The target is a DUF5615 domain-containing protein from Methylobacterium.

Target sequence: MKLVVDMNLSIAWIDALERRGFTAAHWSTIGPQDATDEAIMEWARANGAIVLTRDLDFGAALTRNALIAPSVIQLRCGRVELERHLALVTRVLSEHGGPLEIGAIITIEDERVRVRILDPNPIS

Starting minibinder sequence: HKSLAELIAEAKRDYEYQKSRYEKLAAKGKFSLSIQGELKRFKLLIHYFEKTEDTEENREWFKELANGFVESLEKAIKALAKAPPNLANQ

This is the structural model for those sequences.
Amino acid sequence: MKLVVDMNLSIAWIDALERRGFTAAHWSTIGPQDATDEAIMEWARANGAIVLTRDLDFGAALTRNALIAPSVIQLRCGRVELERHLALVTRVLSEHGGPLEIGAIITIEDERVRVRILDPNPIS
Amino acid sequence: HKSLAELIAEAKRDYEYQKSRYEKLAAKGKFSLSIQGELKRFKLLIHYFEKTEDTEENREWFKELANGFVESLEKAIKALAKAPPNLANQ
């Protein structure tokens, strides 16, 4: 699994994820700091990467446009605590690999994990 | 009413039908990475639900998603069939 980590999470996430056996890159090493969410999603789609973000706009854009990629992991928290949230993210990557390969929005809120597989033709 | 296994069997037949339609277009030089990606993910969906517990919630979830893939593929394949050969996805 490959991850692209959004600008709203620190670069410290990269070493932390890699120590857990996941391939990851921070967006700041890939493209412009002011890139739109659409540009980040386009790159992630083309490169088979999962987006890790604090921004709910990624999931909303996927739903609005009936897109099935990239998969997105959204952290809904007031403050990111690296070790605590890393443990939750790595558990999601290990336990929900199937949905993430299909195309999914996974939302982590406190200790809760919600999984939604993306539908390419939602009831319009 | 149908079991999850029966719904999966129907989805597998739908998958093979749509895959065959696409392969015929590809043989005529009509290619689409988008359709290839949807076929791959539809197959992955089927594999995922083969390992899933048969409950009413899971049957409805799978049925909705599988129908979404079939309808999306139907629209995309019909559109590709009307397009000229493209060789766009080298």

None of these binders has been made or tested; all structures and binding effects are predictions.

Problem: Binder Y48, on helix 2, rests against target G98, P99, I102 and I117, while binder E71, on helix 3, meets target N121. Say plainly whether Y48I+E71Y helps or harms binding.

Solution: It harms predicted binding greatly, so the starting design stays. The mutant cannot be placed reliably on the target. Isoleucine may be too small to cover the largely nonpolar patch under the tyrosine ring, though E71Y could share the blame.

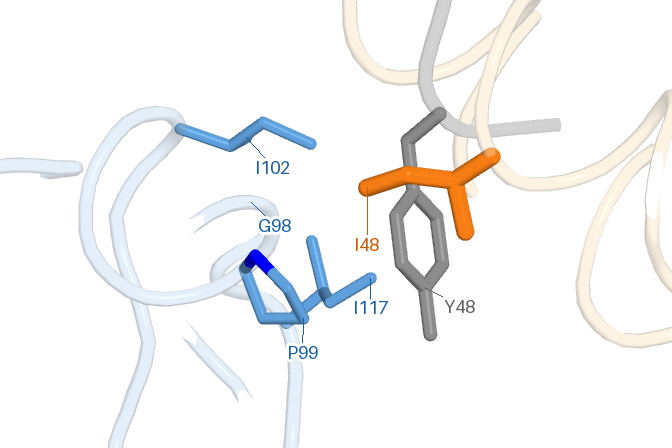
Y48I is shown with the old side chain in gray, the new one in orange, and target G98, P99, I102 and I117 in blue. Only one of the repeated predictions is pictured each time, with dashes for its possible hydrogen bonds; the description keeps to bonds found in a majority of the models.

Problem: Binder A11, on helix 1, has no lasting target contact, and G68, on helix 3, grazes target D119, P120 and N121. True or false: A11G+G68S would outperform the starting design.

Solution: False, it is predicted to underperform and is dropped. S68 touches target P120 and N121 and hydrogen-bonds to D119 and the N121 backbone, but binder Y48 loses target G98 and binder E71 loses target N121. Serine may crowd this loop, or the new glycine may loosen helix 1.

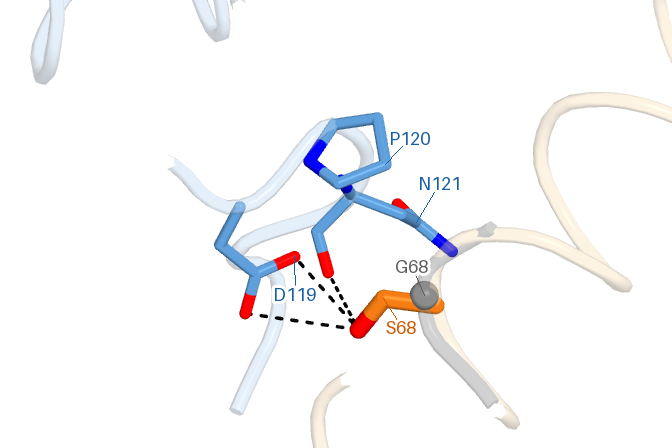
G68S is shown beside target D119, P120 and N121.

Problem: On binder helix 3, W61 leans on target I117 and E64 lies near the similarly charged target D119. Would W61Q+E64K be a stronger or a weaker candidate?

Solution: Stronger, by prediction, and it becomes the best design so far. K64 forms a salt bridge with target D119, while Q61 only brushes target I117. Turning repulsion into attraction plausibly outweighs the lost tryptophan contact, although neither mutation is tried alone.

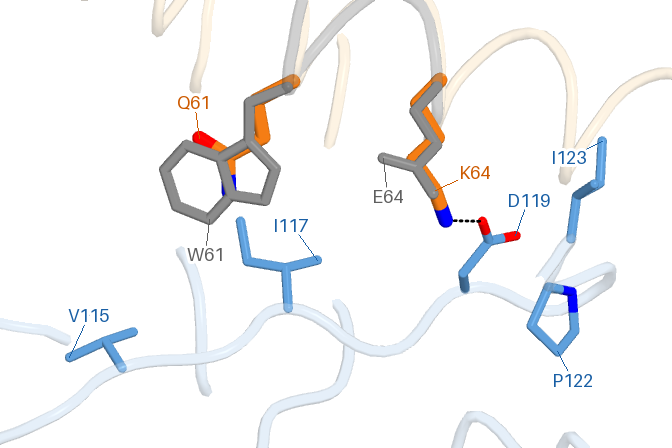
E64K and W61Q appear with target V115, I117, D119, P122 and I123.

Problem: On binder helix 3, S72 sits against target P120 and K75 just reaches target N121. Is S72Q+K75L likely to strengthen binding?

Solution: No, it is predicted to weaken it, and neither mutation is kept. Q72 makes only faint contact with target P120, and L75 has no steady partner. Glutamine may fit beside the proline less neatly than serine does.

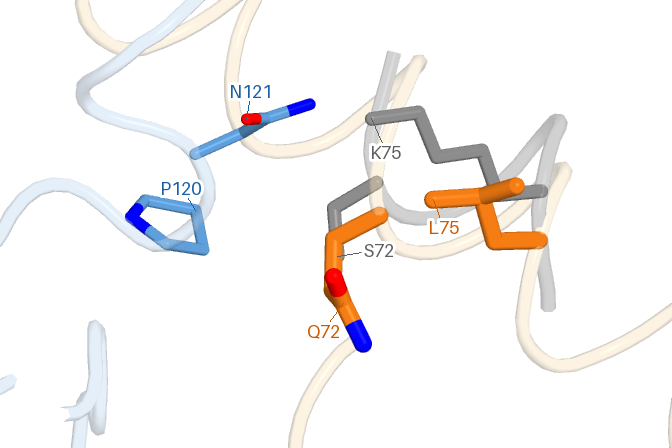
S72Q and K75L appear with target P120 and N121.

Problem: Binder L44, on helix 2, contacts target E101, and binder G68 skims the target loop from D119 to N121. Does L44G+G68M help or harm binding?

Solution: It harms modelled binding severely and is set aside. No dependable bound arrangement emerges. Methionine may not fit where glycine allows a close approach, and glycine at 44 could both remove a contact and destabilize helix 2.

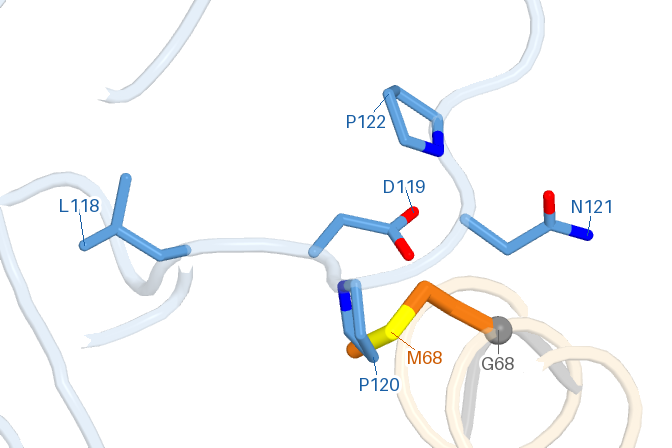
G68M, with the mutant laid onto the earlier design's pose, is shown against target L118, D119, P120, N121 and P122.

Problem: Binder L44 still contacts target E101, and binder K75 lightly touches target N121. True or false: L44M+K75A would outperform the best design so far.

Solution: False, the two roughly tie in the prediction, so nothing changes. M44 reaches target E101 and I102, binder F69 also gains target I102, and A75 has no stable contact. The added contacts bring no clear benefit, and the lysine at 75 seems dispensable, unless opposing effects cancel.

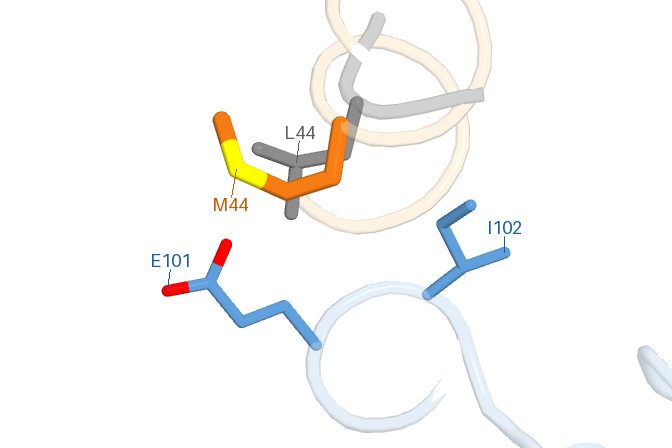
L44M is shown beside target E101 and I102.

Problem: Binder G68 lies at the edge of contact with target D119, P120 and N121, as binder K75 does with N121. Would G68T+K75Q be a stronger or a weaker candidate?

Solution: Far weaker, the prediction suggests, and it is discarded. Its position on the target is uncertain. Since losing K75 appears tolerable in the previous mutant, suspicion falls on threonine, whose branched side chain may obstruct the target loop.

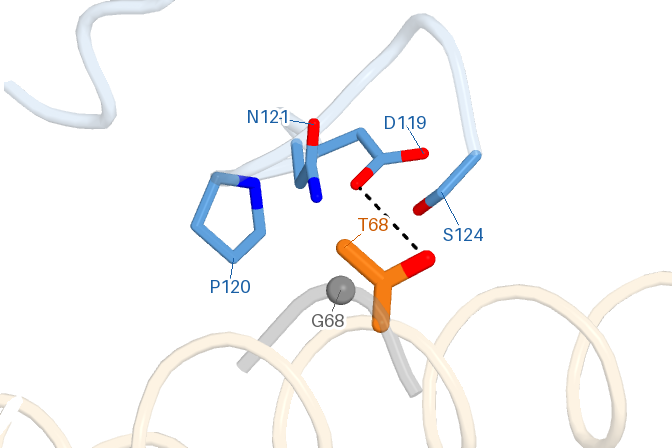
G68T appears with target D119, P120, N121 and S124.

Problem: Binder E38, on helix 2, grazes target I68, and binder E71 rests against target N121. Is E38L+E71K likely to strengthen binding?

Solution: Yes, predicted binding improves, and both mutations join W61Q+E64K. L38 meets target P120, while K71 keeps the contact with target N121. Leucine may suit the nonpolar surroundings better, and replacing both glutamates may ease the approach to acidic target D119. Their contributions cannot be separated.

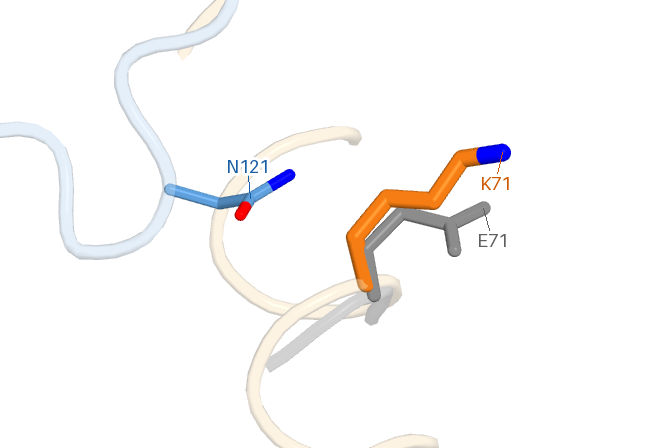
E71K is shown beside target N121.

Problem: Binder L44 touches target E101, while T52, in a binder loop, has no regular target contact. Say plainly whether L44A+T52Q helps or harms binding.

Solution: It helps, as computed, and both mutations are carried forward. A44 contacts target E101 and I102, and Q52 remains without a partner. Binder F69 gains target I102, while binder L38 slips from target P120. Small, helix-friendly alanine may allow a snugger fit, but L44M+K75A gains the same contacts without improving, so contacts alone do not explain the result.

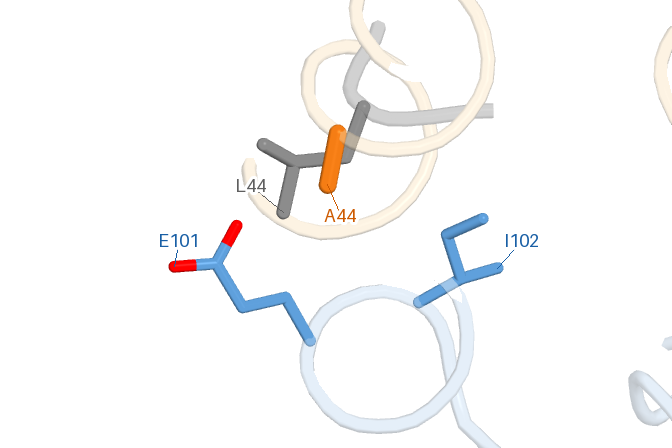
L44A appears with target E101 and I102.

Problem: Binder R41, on helix 2, lies along target I68 and I102 and hydrogen-bonds to the backbone of E101 and I102. Binder S72 meets target P120. True or false: R41S+S72W would outperform the best design so far.

Solution: False, it is predicted to fall far short and is not kept. S41 retains contact and a backbone hydrogen bond only with target I102. W72 bonds to the target P120 backbone and spreads over P120, N121 and P122. Those gains may not repay the loss of arginine's reach, or tryptophan may itself be too bulky.

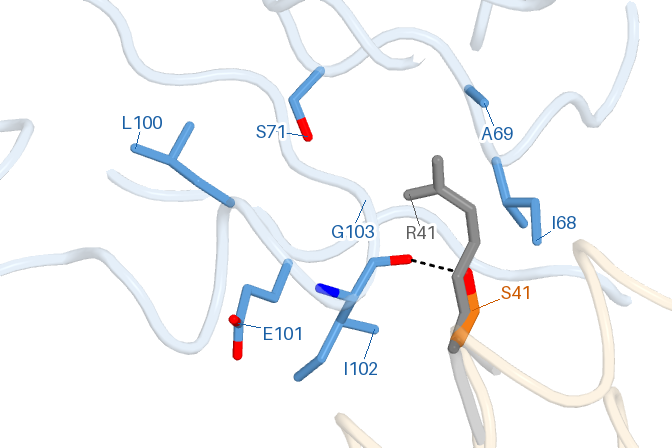
R41S is shown among target I68, A69, S71, L100, E101, I102 and G103.

Problem: Binder L45, on helix 2, presses against target I102, and binder G68 skims target D119, P120 and N121. Would L45E+G68L be a stronger or a weaker candidate?

Solution: Much weaker, by prediction, so the best design so far stands. No trustworthy complex is obtained. Either mutation could be responsible: glutamate brings a charge to a hydrophobic contact, and leucine adds bulk where room seems scarce.

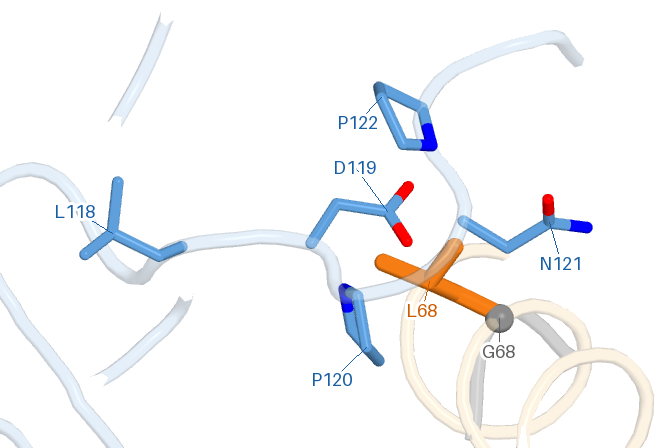
G68L, with the mutant laid onto the earlier design's pose, appears with target L118, D119, P120, N121 and P122.

Problem: Binder A44 sits against target E101 and I102, and binder K71 against target N121. Is A44T+K71R likely to strengthen binding?

Solution: No, it is expected to weaken it and is dropped. T44 keeps target I102 but loses E101. R71 touches target N121 and I123 and hydrogen-bonds to the N121 backbone. Threonine branches close to the backbone and suits helices less well than alanine, which may cost more than arginine adds.

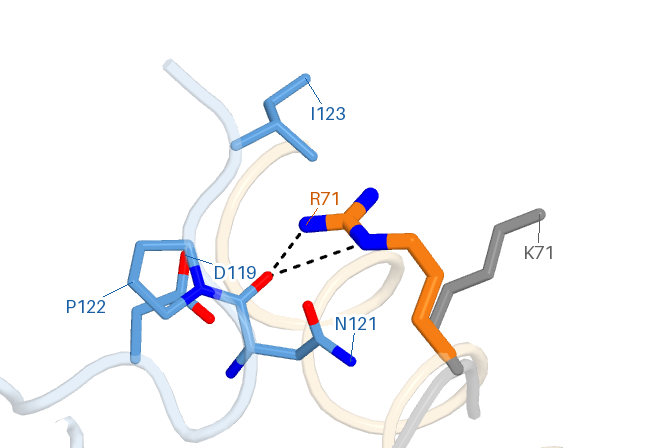
K71R is shown with target D119, N121, P122 and I123.

Problem: Binder L38 now only brushes target I68 and P120, while binder L45 contacts target I102. Does L38S+L45V help or harm binding?

Solution: It does great harm to predicted binding and is set aside. S38 has no steady contact, and V45 scarcely reaches target I102 and I117. The binder shifts: R41 and A44 lose their links to target E101, Y48 trades target G98 for V115, and Q61 hydrogen-bonds to the target I117 backbone. Shortening both leucines probably leaves helix 2 poorly seated.

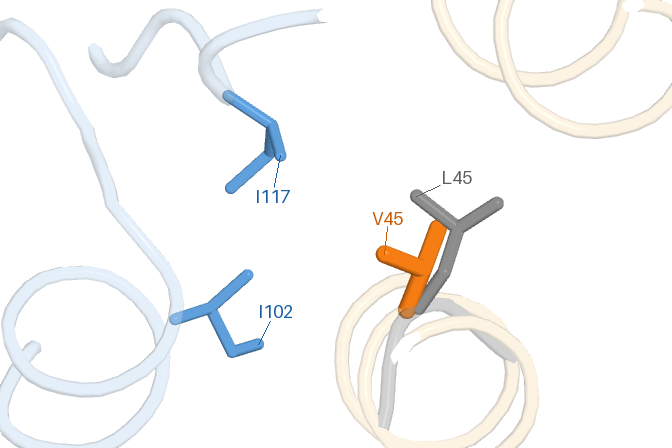
L45V, with the old binder laid onto the new pose, appears beside target I102 and I117.

Problem: Binder Y48 covers target G98, P99, I102 and I117, and binder L65, on helix 3, contacts target I117 and D119. True or false: Y48M+L65N would outperform the best design so far.

Solution: False, its computed binding is far poorer, and it is discarded. M48 touches the same residues as tyrosine. N65 exchanges leucine's contacts for a hydrogen bond to the target L118 backbone, and binder S72 loses target P120. Reduced hydrophobic cover on target I117 is a likely cause, though flexible methionine may also be a poor substitute for a ring.

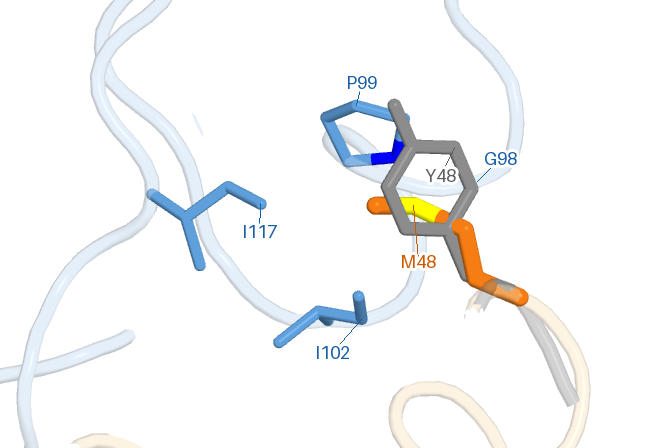
Y48M is shown against target G98, P99, I102 and I117.

Problem: Binder R41 contacts target I68 and I102 and bonds to the E101 and I102 backbone. Binder F69, on helix 3, nestles among target I68, I102 and P120. Would R41K+F69Y be a stronger or a weaker candidate?

Solution: Weaker, as modelled, so it is not adopted. K41 preserves arginine's contacts, but Y69 and binder A44 both lose target I102, while binder L38 regains target P120. Tyrosine's hydroxyl may be unwelcome in this nonpolar spot, or lysine may make the same bonds less favorably.

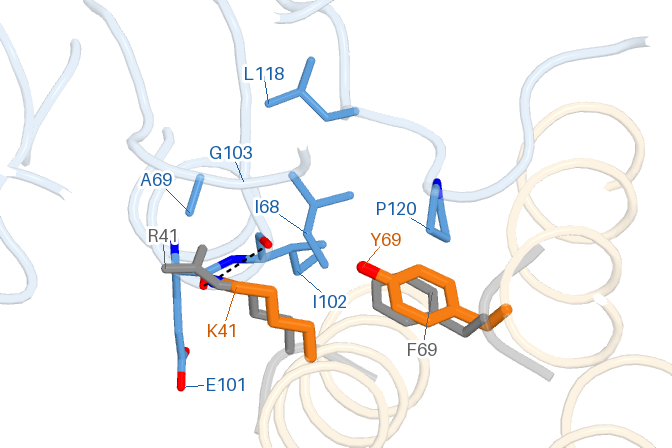
R41K and F69Y appear with target I68, A69, E101, I102, G103, L118 and P120.

Problem: Binder K64 now only grazes target D119, and binder G68 lightly touches target D119, P120 and N121. Is K64S+G68V likely to strengthen binding?

Solution: No, it is predicted to weaken it sharply and is dropped. S64 hydrogen-bonds to target D119 and the N121 backbone and, like binder E60, reaches target I123. V68 contacts target I68 and P120. However, binder R41 loses target I68 and its backbone bonds to target E101 and I102. Valine may act as a wedge that pries R41 away.

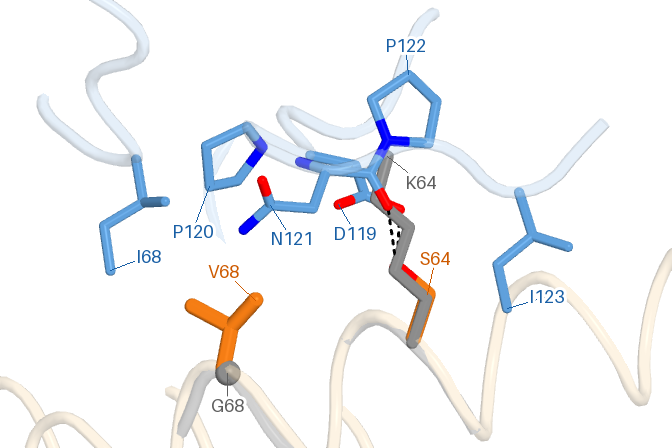
G68V and K64S, with the old binder laid onto the new pose, appear with target I68, D119, P120, N121, P122 and I123.

The best design overall carries E38L+L44A+T52Q+W61Q+E64K+E71K. It is predicted to bind far better than the start, with a confidently modelled interface.

Final sequence: HKSLAELIAEAKRDYEYQKSRYEKLAAKGKFSLSIQGLLKRFKALIHYFEKQEDTEENREQFKKLANGFVKSLEKAIKALAKAPPNLANQ

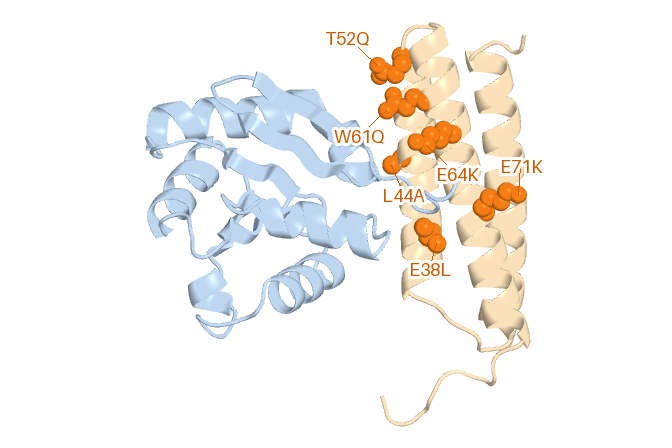
The whole final complex shows the target in pale blue, the binder in pale orange, and the side chains that differ from the start as orange spheres.

The predictions favor a binder whose helices 2 and 3 cover the nonpolar target residues I68, P99, I102, I117 and P120. Because the mutations come in pairs, each positional preference is an inference. The binder's core appears to need leucines at 45 and 65, tyrosine at 48 and phenylalanine at 69, with R41 reaching the backbone of target E101 and I102. Small binder residues are favored alongside them: alanine at 44, serine at 72 and especially glycine at 68, where every mutant with a side chain fares worse. Around the edge, the favored design replaces glutamates with leucine at 38 and with lysines at 64 and 71, near target D119 and N121.

The predictions argue against bulk at binder position 68, shorter or polar replacements for the core leucines, and negative charge beside target D119. They also caution against prizing new hydrogen bonds, since several mutants gain them while losing existing contacts and are expected to bind more weakly.